Side chains at a minibinder interface with 7-cyano-7-deazaguanine reductase

The target is NADPH-dependent 7-cyano-7-deazaguanine reductase from Pseudomonadota: MASNTKTPEQSPLGKTVQYQDQYAPELLFPIPRQQKRDEIGVDGSALPFAGVDIWTGYELSWLNARGKPQVAIATFRIPADTPNLIESKSFKLYLNSYNQTRLDSMAQLQAQLALDLSRAAGGPVVVSLTSPQDFARERIDELAGEYIDDLDIEVSDYHPDPARLSADRSHIVSETLCSNLLKSNCLVTGQPDWGSVQIHYIGPRIERESLLRYLIGFRQHNEFHEQCVERIFTDVLRACQPQQLTVYARYTRRGGLDINPFRSNGGEPAPANVRTARQ

The starting design is a 65-residue minibinder: GEEDSPADITLEEFEEYLAMAVEQVKKEYKKLVERGSPDKFMEFLKEALNNLFILAKLAIEHARR

Here is the predicted structure of the unmutated complex.
């Protein structure tokens, strides 16, 4: 183990990690939300948004008391105002630690997940488990709204620049715009993170070509999913000055986990956890 | 692995989660009074109470052993 490894690369995300299949909550790696919030000018004591990070776990498994494997689908809801987000590779490794762990019941699993994840996040993580008898009720749908992806624009710059955003203050609208062209890279590994984003707002009409250029700008940007959505939220809020804004992204799963950050200042309810085609 | 299972959920661990959940429920309620989304507050509350109920049940079972 090299002692001079860079700090982000000291996490399990940037390394070949030994598979742990025996319960190990110490694998969870919390990341303080405030450092990136400071970088985008967000005061942690007065967040400009409320929200939740909605995670779906598709590869959850454990052993019952007789050693027989069990499976479930999990939804985890982590409030946006917890002091930490949980790094996704560490989350997957923690979930894998149940794979050869005996538990007395699915209820024990749910309770242990809620407790361990809440300790790591620093706030109450709400866990819901779907048993196999209910798998057939899982649905696939698309983000509601008007997709802007067909706009014929030329792009030569791939950094997120809020100066590109503009809105027409002479026209106040309520509209929902969507894009499937959101892509960024994992902060540690550089691997692509693909997503769809929905932006609902009431306010000056956002110029759509400028919004699409802005969203495409994330393609060479390295951030965690939650941080990317908060950056989009704050950039749009400041540049376009909507009265109400909601930003919601659905990211392609990796390691059997997808991450779906939701941020809003307009009283919009948190969405139902409905899978899209690329999740 | 011989230590293969998590330790039983204790009353202290239930209390830890309860304290966090109470604070979050208060935040969600305040937001809903200001924003008008009571059905979504009830969804959050139902899920949070289910997690609390399960933790409490397991903690009581452990304390009675």
């Amino acid at each position: 183990m090299a002692s001079n490894t860079k700090t982000p690369e000291q996490s399990p995300l940037g390394k070949t990690v030994q598979y742990q299949d025996q319960y190990a909550p110490e694998l969870l790696f919390p990341i303080p939300r405030q450092q990136k919030r400071d970088e985008i000018g967000v005061d942690g004591s007065a967040l400009p948004f409320a929200g939740v990070d909605i995670w779906t776990g598709y590869e959850l498994s454990w052993l019952n008391a007789r050693g027989k494997p069990q499976v479930a689908i999990a939804t985890f809801r982590i409030p946006a105002d917890t002091p930490n987000l949980i790094e996704s590779k560490s989350f997957k490794l923690y979930l894998n630690s149940y794979n050869q762990t005996r538990l007395d019941s699915m209820a024990q699993l749910q309770a242990q997940l809620a407790l361990d994840l809440s300790r790591a996040a620093g706030g109450p993580v709400v866990v819901s488990l779907t048993s196999p008898q209910d798998f057939a009720r899982e649905r696939i749908d698309e983000l509601a709204g008007e997709y802007i992806d067909d706009l014929d624009i030329e792009v030569s710059d791939y950094h997120p620049d809020p100066a590109r955003l503009s809105a027409d203050r002479s026209h106040i609208v309520s509209e929902t715009l969507c894009s499937n062209l959101l892509k960024s890279n994992c902060l540690v590994t550089g691997q692509p993170d693909w997503g769809s984003v929905q932006i609902h707002y009431i306010g000056p009409r956002i110029e759509r070509e400028s919004l699409l250029r802005y969203l495409i700008g994330f393609r060479q940007h390295n951030e965690f999913h939650e941080q990317c959505v908060e950056r989009i939220f704050t950039d749009v809020l400041r540049a376009c000055q909507p009265q109400q804004l909601t930003v919601y992204a659905r990211y392609t799963r990796r390691g059997g986990l997808d991450i779906n950050p939701f941020r809003s200042n307009g009283g919009e309810p948190a969405p139902a956890n409905v899978r899209t085609a690329r999740q | 692995g011989e230590e293969d299972s998590p330790a039983d959920i204790t009353l202290e661990e239930f209390e830890e989660y309860l304290a966090m959940a109470v604070e979050q429920v208060k935040k969600e309620y305040k937001k809903l009074v200001e924003r008008g989304s009571p059905d979504k507050f009830m969804e959050f509350l139902k899920e949070a109470l289910n997690n609390l109920f399960i933790l409490a049940k397991l903690a009581i079972e452990h304390a009675r052993r």

The site centres on a target helix running through A107 to R119, and on the loop and strand that follow, including P124 and V126. Around these lie the target's Y23 and L103, its charged R77 and D81, and its loop from N265 to P269. The binder meets this surface with an N-terminal loop and two helices.

All structures and effects on binding here are computed rather than measured. Each mutant is compared with the parent sequence, meaning the best design so far.

Does K27→A, in the binder's first helix, give stronger binding than the parent sequence? No, predicted binding weakens greatly. The lysine forms a salt bridge with target D81, whereas the alanine mutant cannot be placed reliably on the target. Alanine has neither reach nor charge, which suggests that this pairing helps position the binder. K27 stays.

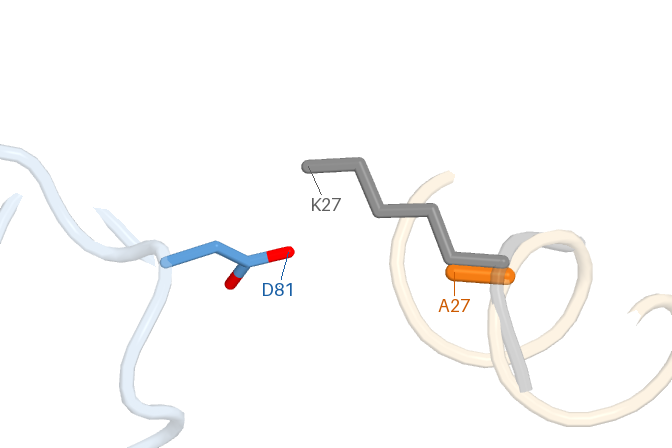
K27→A beside target D81, with the old side chain in gray, the new one in orange and target residues in blue. Here and below, any dashes link polar atoms that lie close in one sampled model; the text counts only contacts that most of the models share.

Is P6→E, in the N-terminal loop, an upgrade? No, it is a predicted downgrade. Proline nestles against target Y23, L103 and Q112, while glutamate keeps only Y23. The binder's A7 and I9 pick up contacts, but its D4 loses target Q22. A flexible, charged side chain probably suits this partly nonpolar patch less well than a rigid ring, and P6 remains.

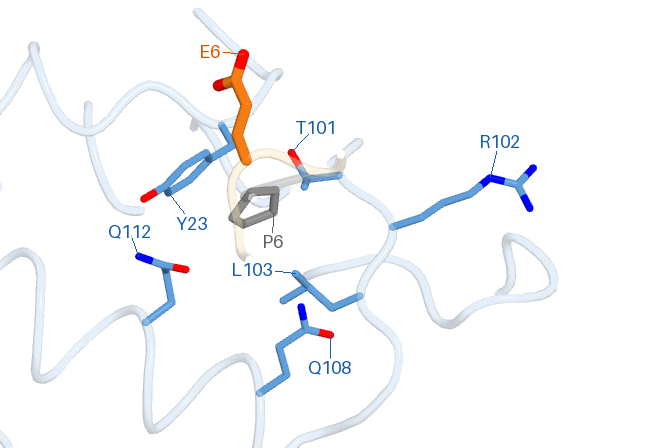
P6→E among target Y23, L103, Q108 and Q112.

What happens when the binder carries K31→Y in its first helix? Binding is predicted to improve. Lysine only grazes target A50. Tyrosine lies against target A50, G267 and E268, and hydrogen-bonds to S264 and the E268 backbone, although binder L58 loses target Q108. A flat ring with a polar tip seems well suited to the exposed backbone of a glycine-rich loop. Y31 enters the parent sequence.

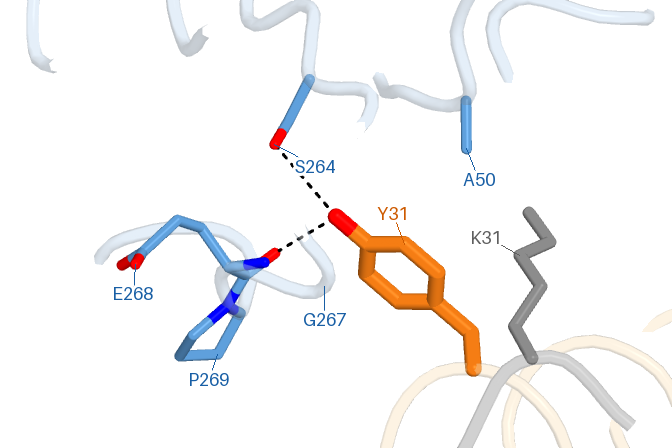
K31→Y with target A50, S264, G267 and E268.

Would A48→I, in the second helix, tighten or loosen the grip? Tighten it, by prediction. Alanine scarcely reaches target V126, whereas isoleucine rests against both V126 and P124, plausibly filling a hydrophobic gap. Elsewhere, binder I54 gains target Q110, and binder S5 loses its hydrogen bond to the backbone of target R102. I48 is carried forward.

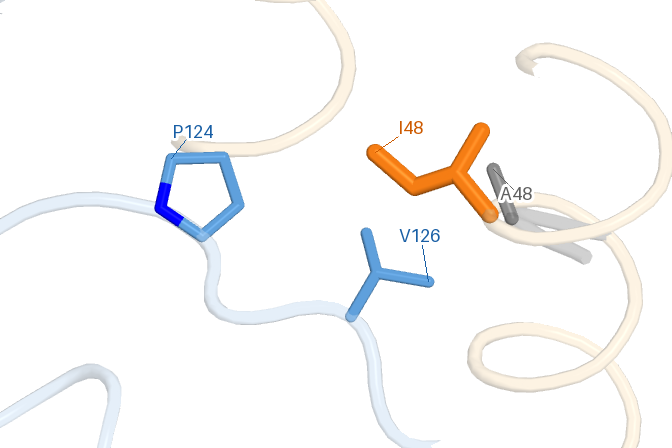
A48→I facing target P124 and V126.

Suppose we can afford only mutants that improve binding. Does M20→R with R35→M and S37→A qualify? It does not: predicted binding falls sharply, and no dependable bound arrangement emerges. In the parent's first helix, M20 lies against target S118, G123 and P124, while R35 touches target G267 and hydrogen-bonds to the N265 backbone. S37, in the binder's connecting loop, bonds to the backbone of target G267. Putting charge in methionine's place or removing those hydrogen bonds could be costly, but this mutant cannot apportion the blame. None is kept.

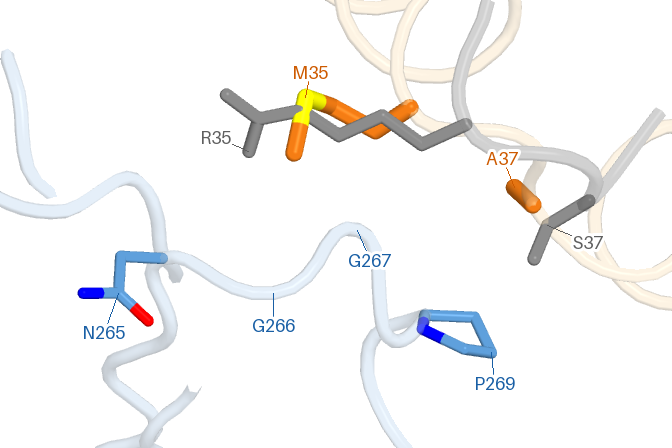
R35→M and S37→A near target N265, G266, G267 and P269, with the mutant laid onto the earlier design's pose.

Does R35→V on its own strengthen binding? No, modelled binding about matches the parent sequence. Valine still touches target G267 but cannot hydrogen-bond to the N265 backbone. That bond therefore looks dispensable, and its loss alone is unlikely to explain the previous result. The parent keeps R35.

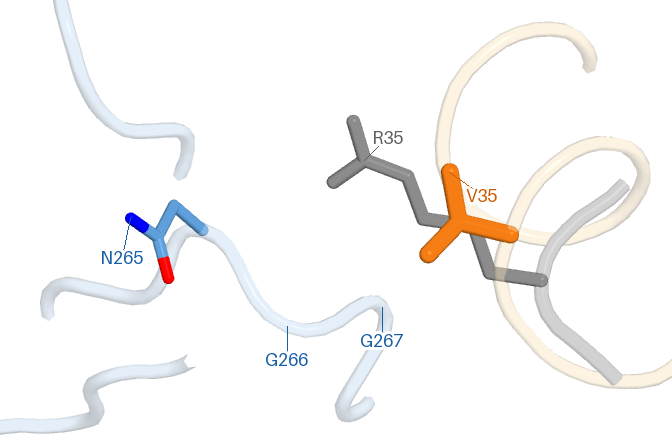
R35→V beside target N265, G266 and G267.

Is P6→E an upgrade now that the parent carries Y31 and I48? No, it is again a computed downgrade. Glutamate gives up target L103 and Q112 and only brushes Y23. The binder's A7 and I9 gain contacts as before, while its I54 loses target Q110. The same outcome in two backgrounds supports a local preference for proline over glutamate, and P6 stays.

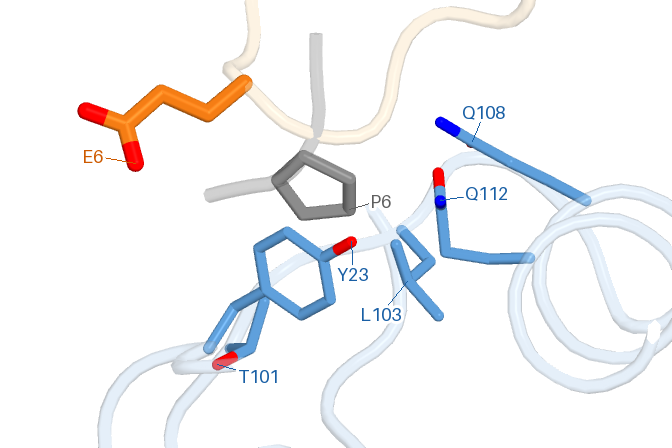
P6→E with target Y23, T101, L103, Q108 and Q112.

What happens with K40→A, in the second helix? Predicted binding improves. Both side chains touch target P269, so the direct contact does not explain the gain. Elsewhere, binder Q24 gains a hydrogen bond to target D81 and binder L32 meets target G267, while Y31 loses its bond to target S264. Perhaps a small, helix-favoring residue lets the surfaces settle together. A40 joins the parent sequence.

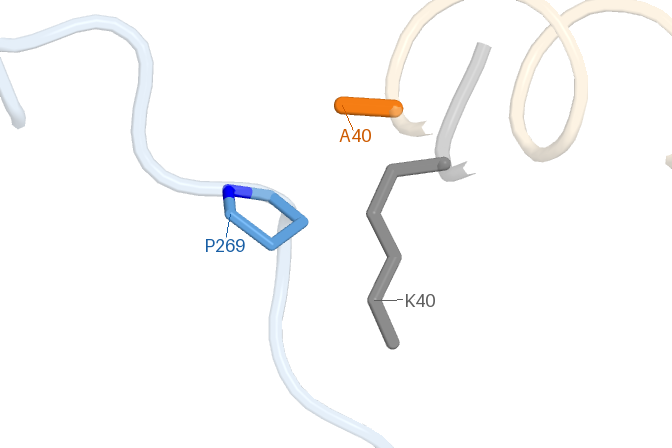
K40→A next to target P269.

Would E13→F, in the first helix, tighten or loosen the grip? Loosen it, in the prediction. Glutamate touches target L115 and forms a salt bridge with target R119. Phenylalanine contacts both but has no charge to offer. That loss probably outweighs what is gained between binder P6 and target T101, and between binder Y31 and target S264. The substitution is dropped.

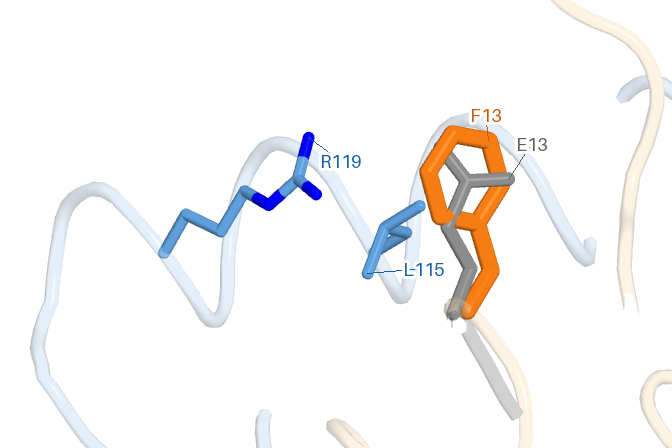
E13→F against target L115 and R119.

On the same tight budget, does S5→T with E13→D and Y17→M qualify? It does not, as predicted binding is flat. In the loop, threonine stays as marginal as serine. In the first helix, aspartate preserves the salt bridge to target R119. Methionine keeps target A114 and S118 and adds L115, but gives up tyrosine's contact with P124 and its hydrogen bond to the V125 backbone. Other contacts lapse too, including the bridge from binder E47 to target R77. Individual effects may be small or may cancel, and the parent is unchanged.

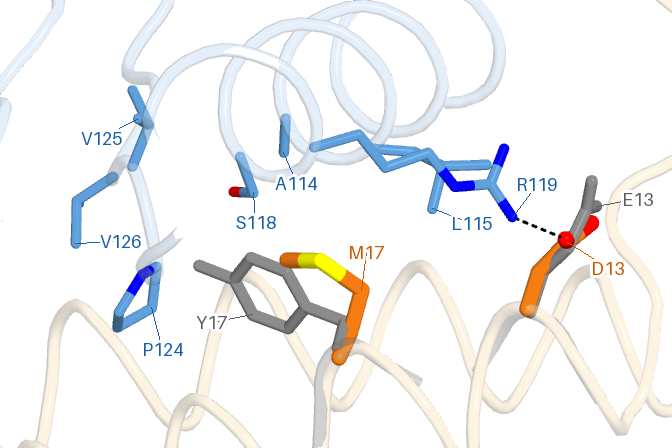
Y17→M and E13→D with target A114, L115, S118, R119, P124 and V125.

Do E16→F and K27→R in the first helix, with E47→D in the second, bring stronger binding? No, computed binding is about the same, and none is adopted. Arginine preserves the salt bridge to target D81, consistent with a need for positive charge there. F16 touches target R119 without bridging it, binder E13 also loses its bridge to R119, and the shorter D47 no longer pairs with target R77. Salt bridges apparently differ in value with context, so a lost bridge may not wholly explain E13→F.

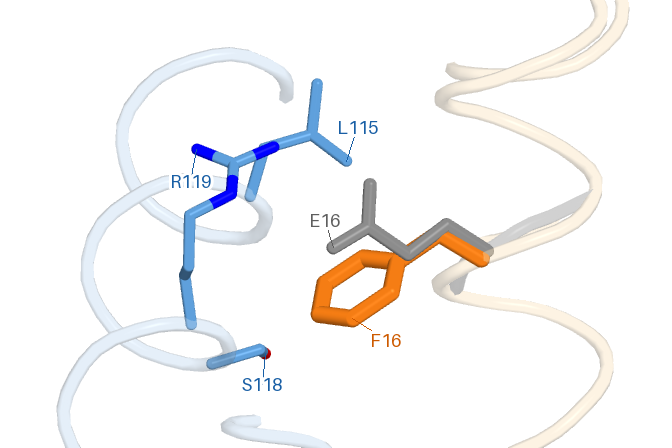
E16→F near target L115, S118 and R119.

Is A7→L with E13→D and F44→Y an upgrade? Yes, a predicted upgrade. In the loop, alanine hardly reaches target Q112, while leucine settles against target Y23, L103 and Q112 and its backbone hydrogen-bonds to Q108. Binder P6 cedes L103 and Q112 in the process. D13 keeps glutamate's contacts with target L115 and R119. In the second helix, Y44 skims target P124 and V126, where phenylalanine made no lasting contact. Leucine is the tempting explanation, but no mutant isolates it. All three substitutions are carried forward.

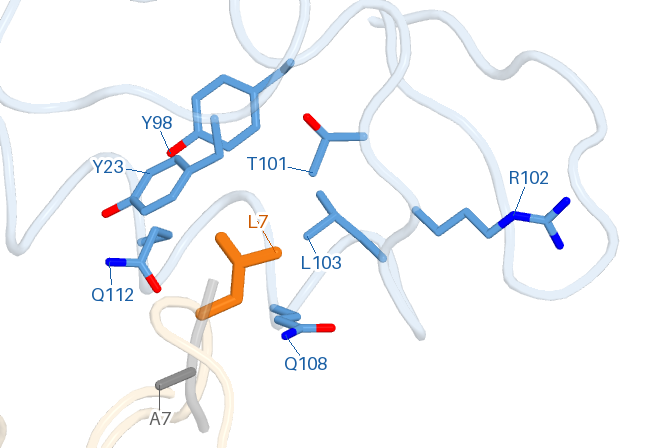
A7→L among target Y23, L103, Q108 and Q112.

What happens when the first helix carries A19→D? Binding is expected to stay level. Neither residue engages the target consistently, so the added charge presumably finds nothing there to attract or repel. A19 stays.

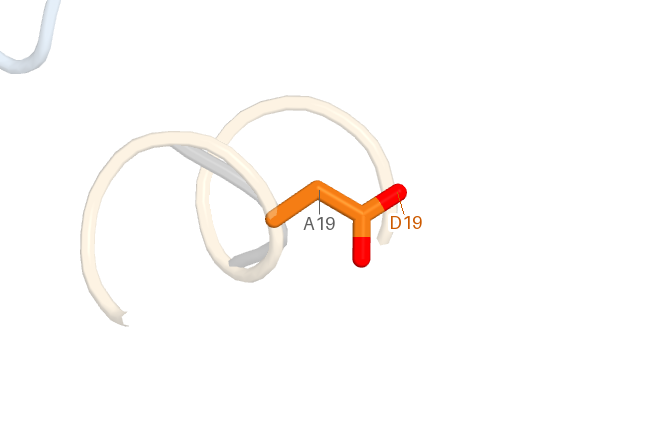
A19→D, with no target residue close enough to be drawn.

Would L7→F tighten or loosen the grip? Neither, according to the prediction. The ring keeps leucine's contacts and also lies against target T101 and Q108. Meanwhile, binder I9 and L55 gain target L115, I9 loses target Q112, and binder Q24 loses its bond to target D81. Leucine may already cover the useful part of this patch, and it is retained.

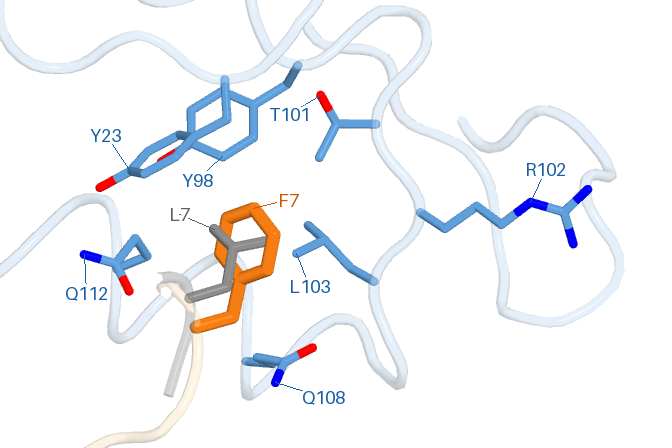
L7→F among target Y23, T101, L103, Q108 and Q112.

If only gains earn a place in the budget, does N50→E, in the second helix, qualify? No, modelled binding is flat. Either side chain merely brushes target Q110, and the bridge from binder E47 to target R77 disappears at no evident cost. N50 stays.

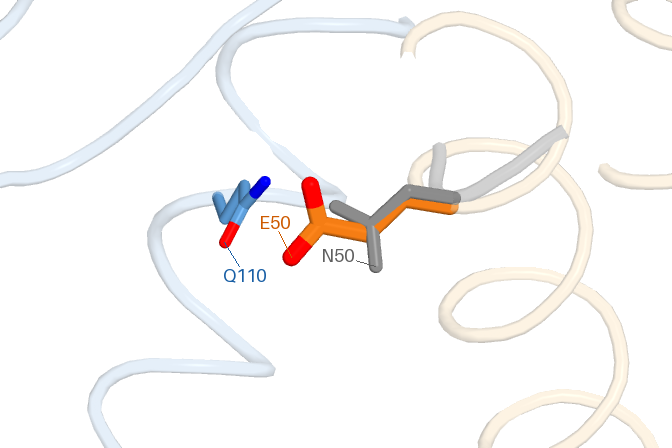
N50→E beside target Q110.

The best design overall carries A7→L, E13→D, K31→Y, K40→A, F44→Y and A48→I. Its interface is modelled with confidence, and it is predicted to bind far better than the start.

Its sequence is: GEEDSPLDITLEDFEEYLAMAVEQVKKEYKYLVERGSPDAFMEYLKEILNNLFILAKLAIEHARR

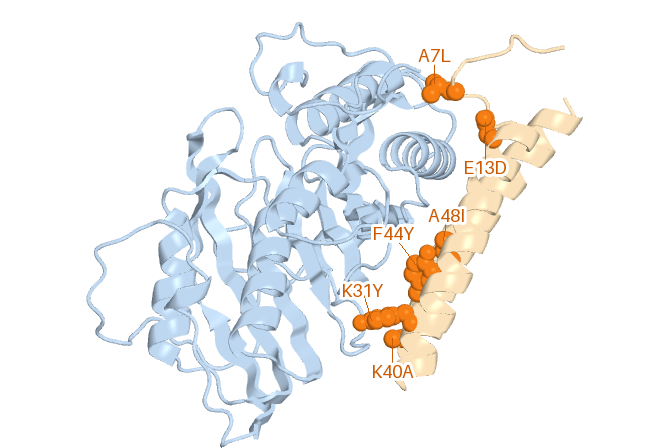
The whole final complex, with the target in pale blue, the binder in pale orange and side chains that differ from the start as orange spheres.

What, then, does this target want from a binder? The predictions favor a positive side chain at binder position 27 facing target D81, tyrosine at 31 against the target loop around G267, isoleucine at 48 over target P124 and V126, and alanine rather than lysine at 40. They also favor an acidic residue at 13 near target R119, and proline at 6 near target Y23, probably with a sizeable hydrophobic neighbour at 7. Binder positions 19, 35 and 50 tolerate the single substitutions tried. The things to avoid are alanine at 27, glutamate at 6, phenylalanine at 13, and the combination of arginine at 20 with the loss of hydrogen-bonding side chains at 35 and 37.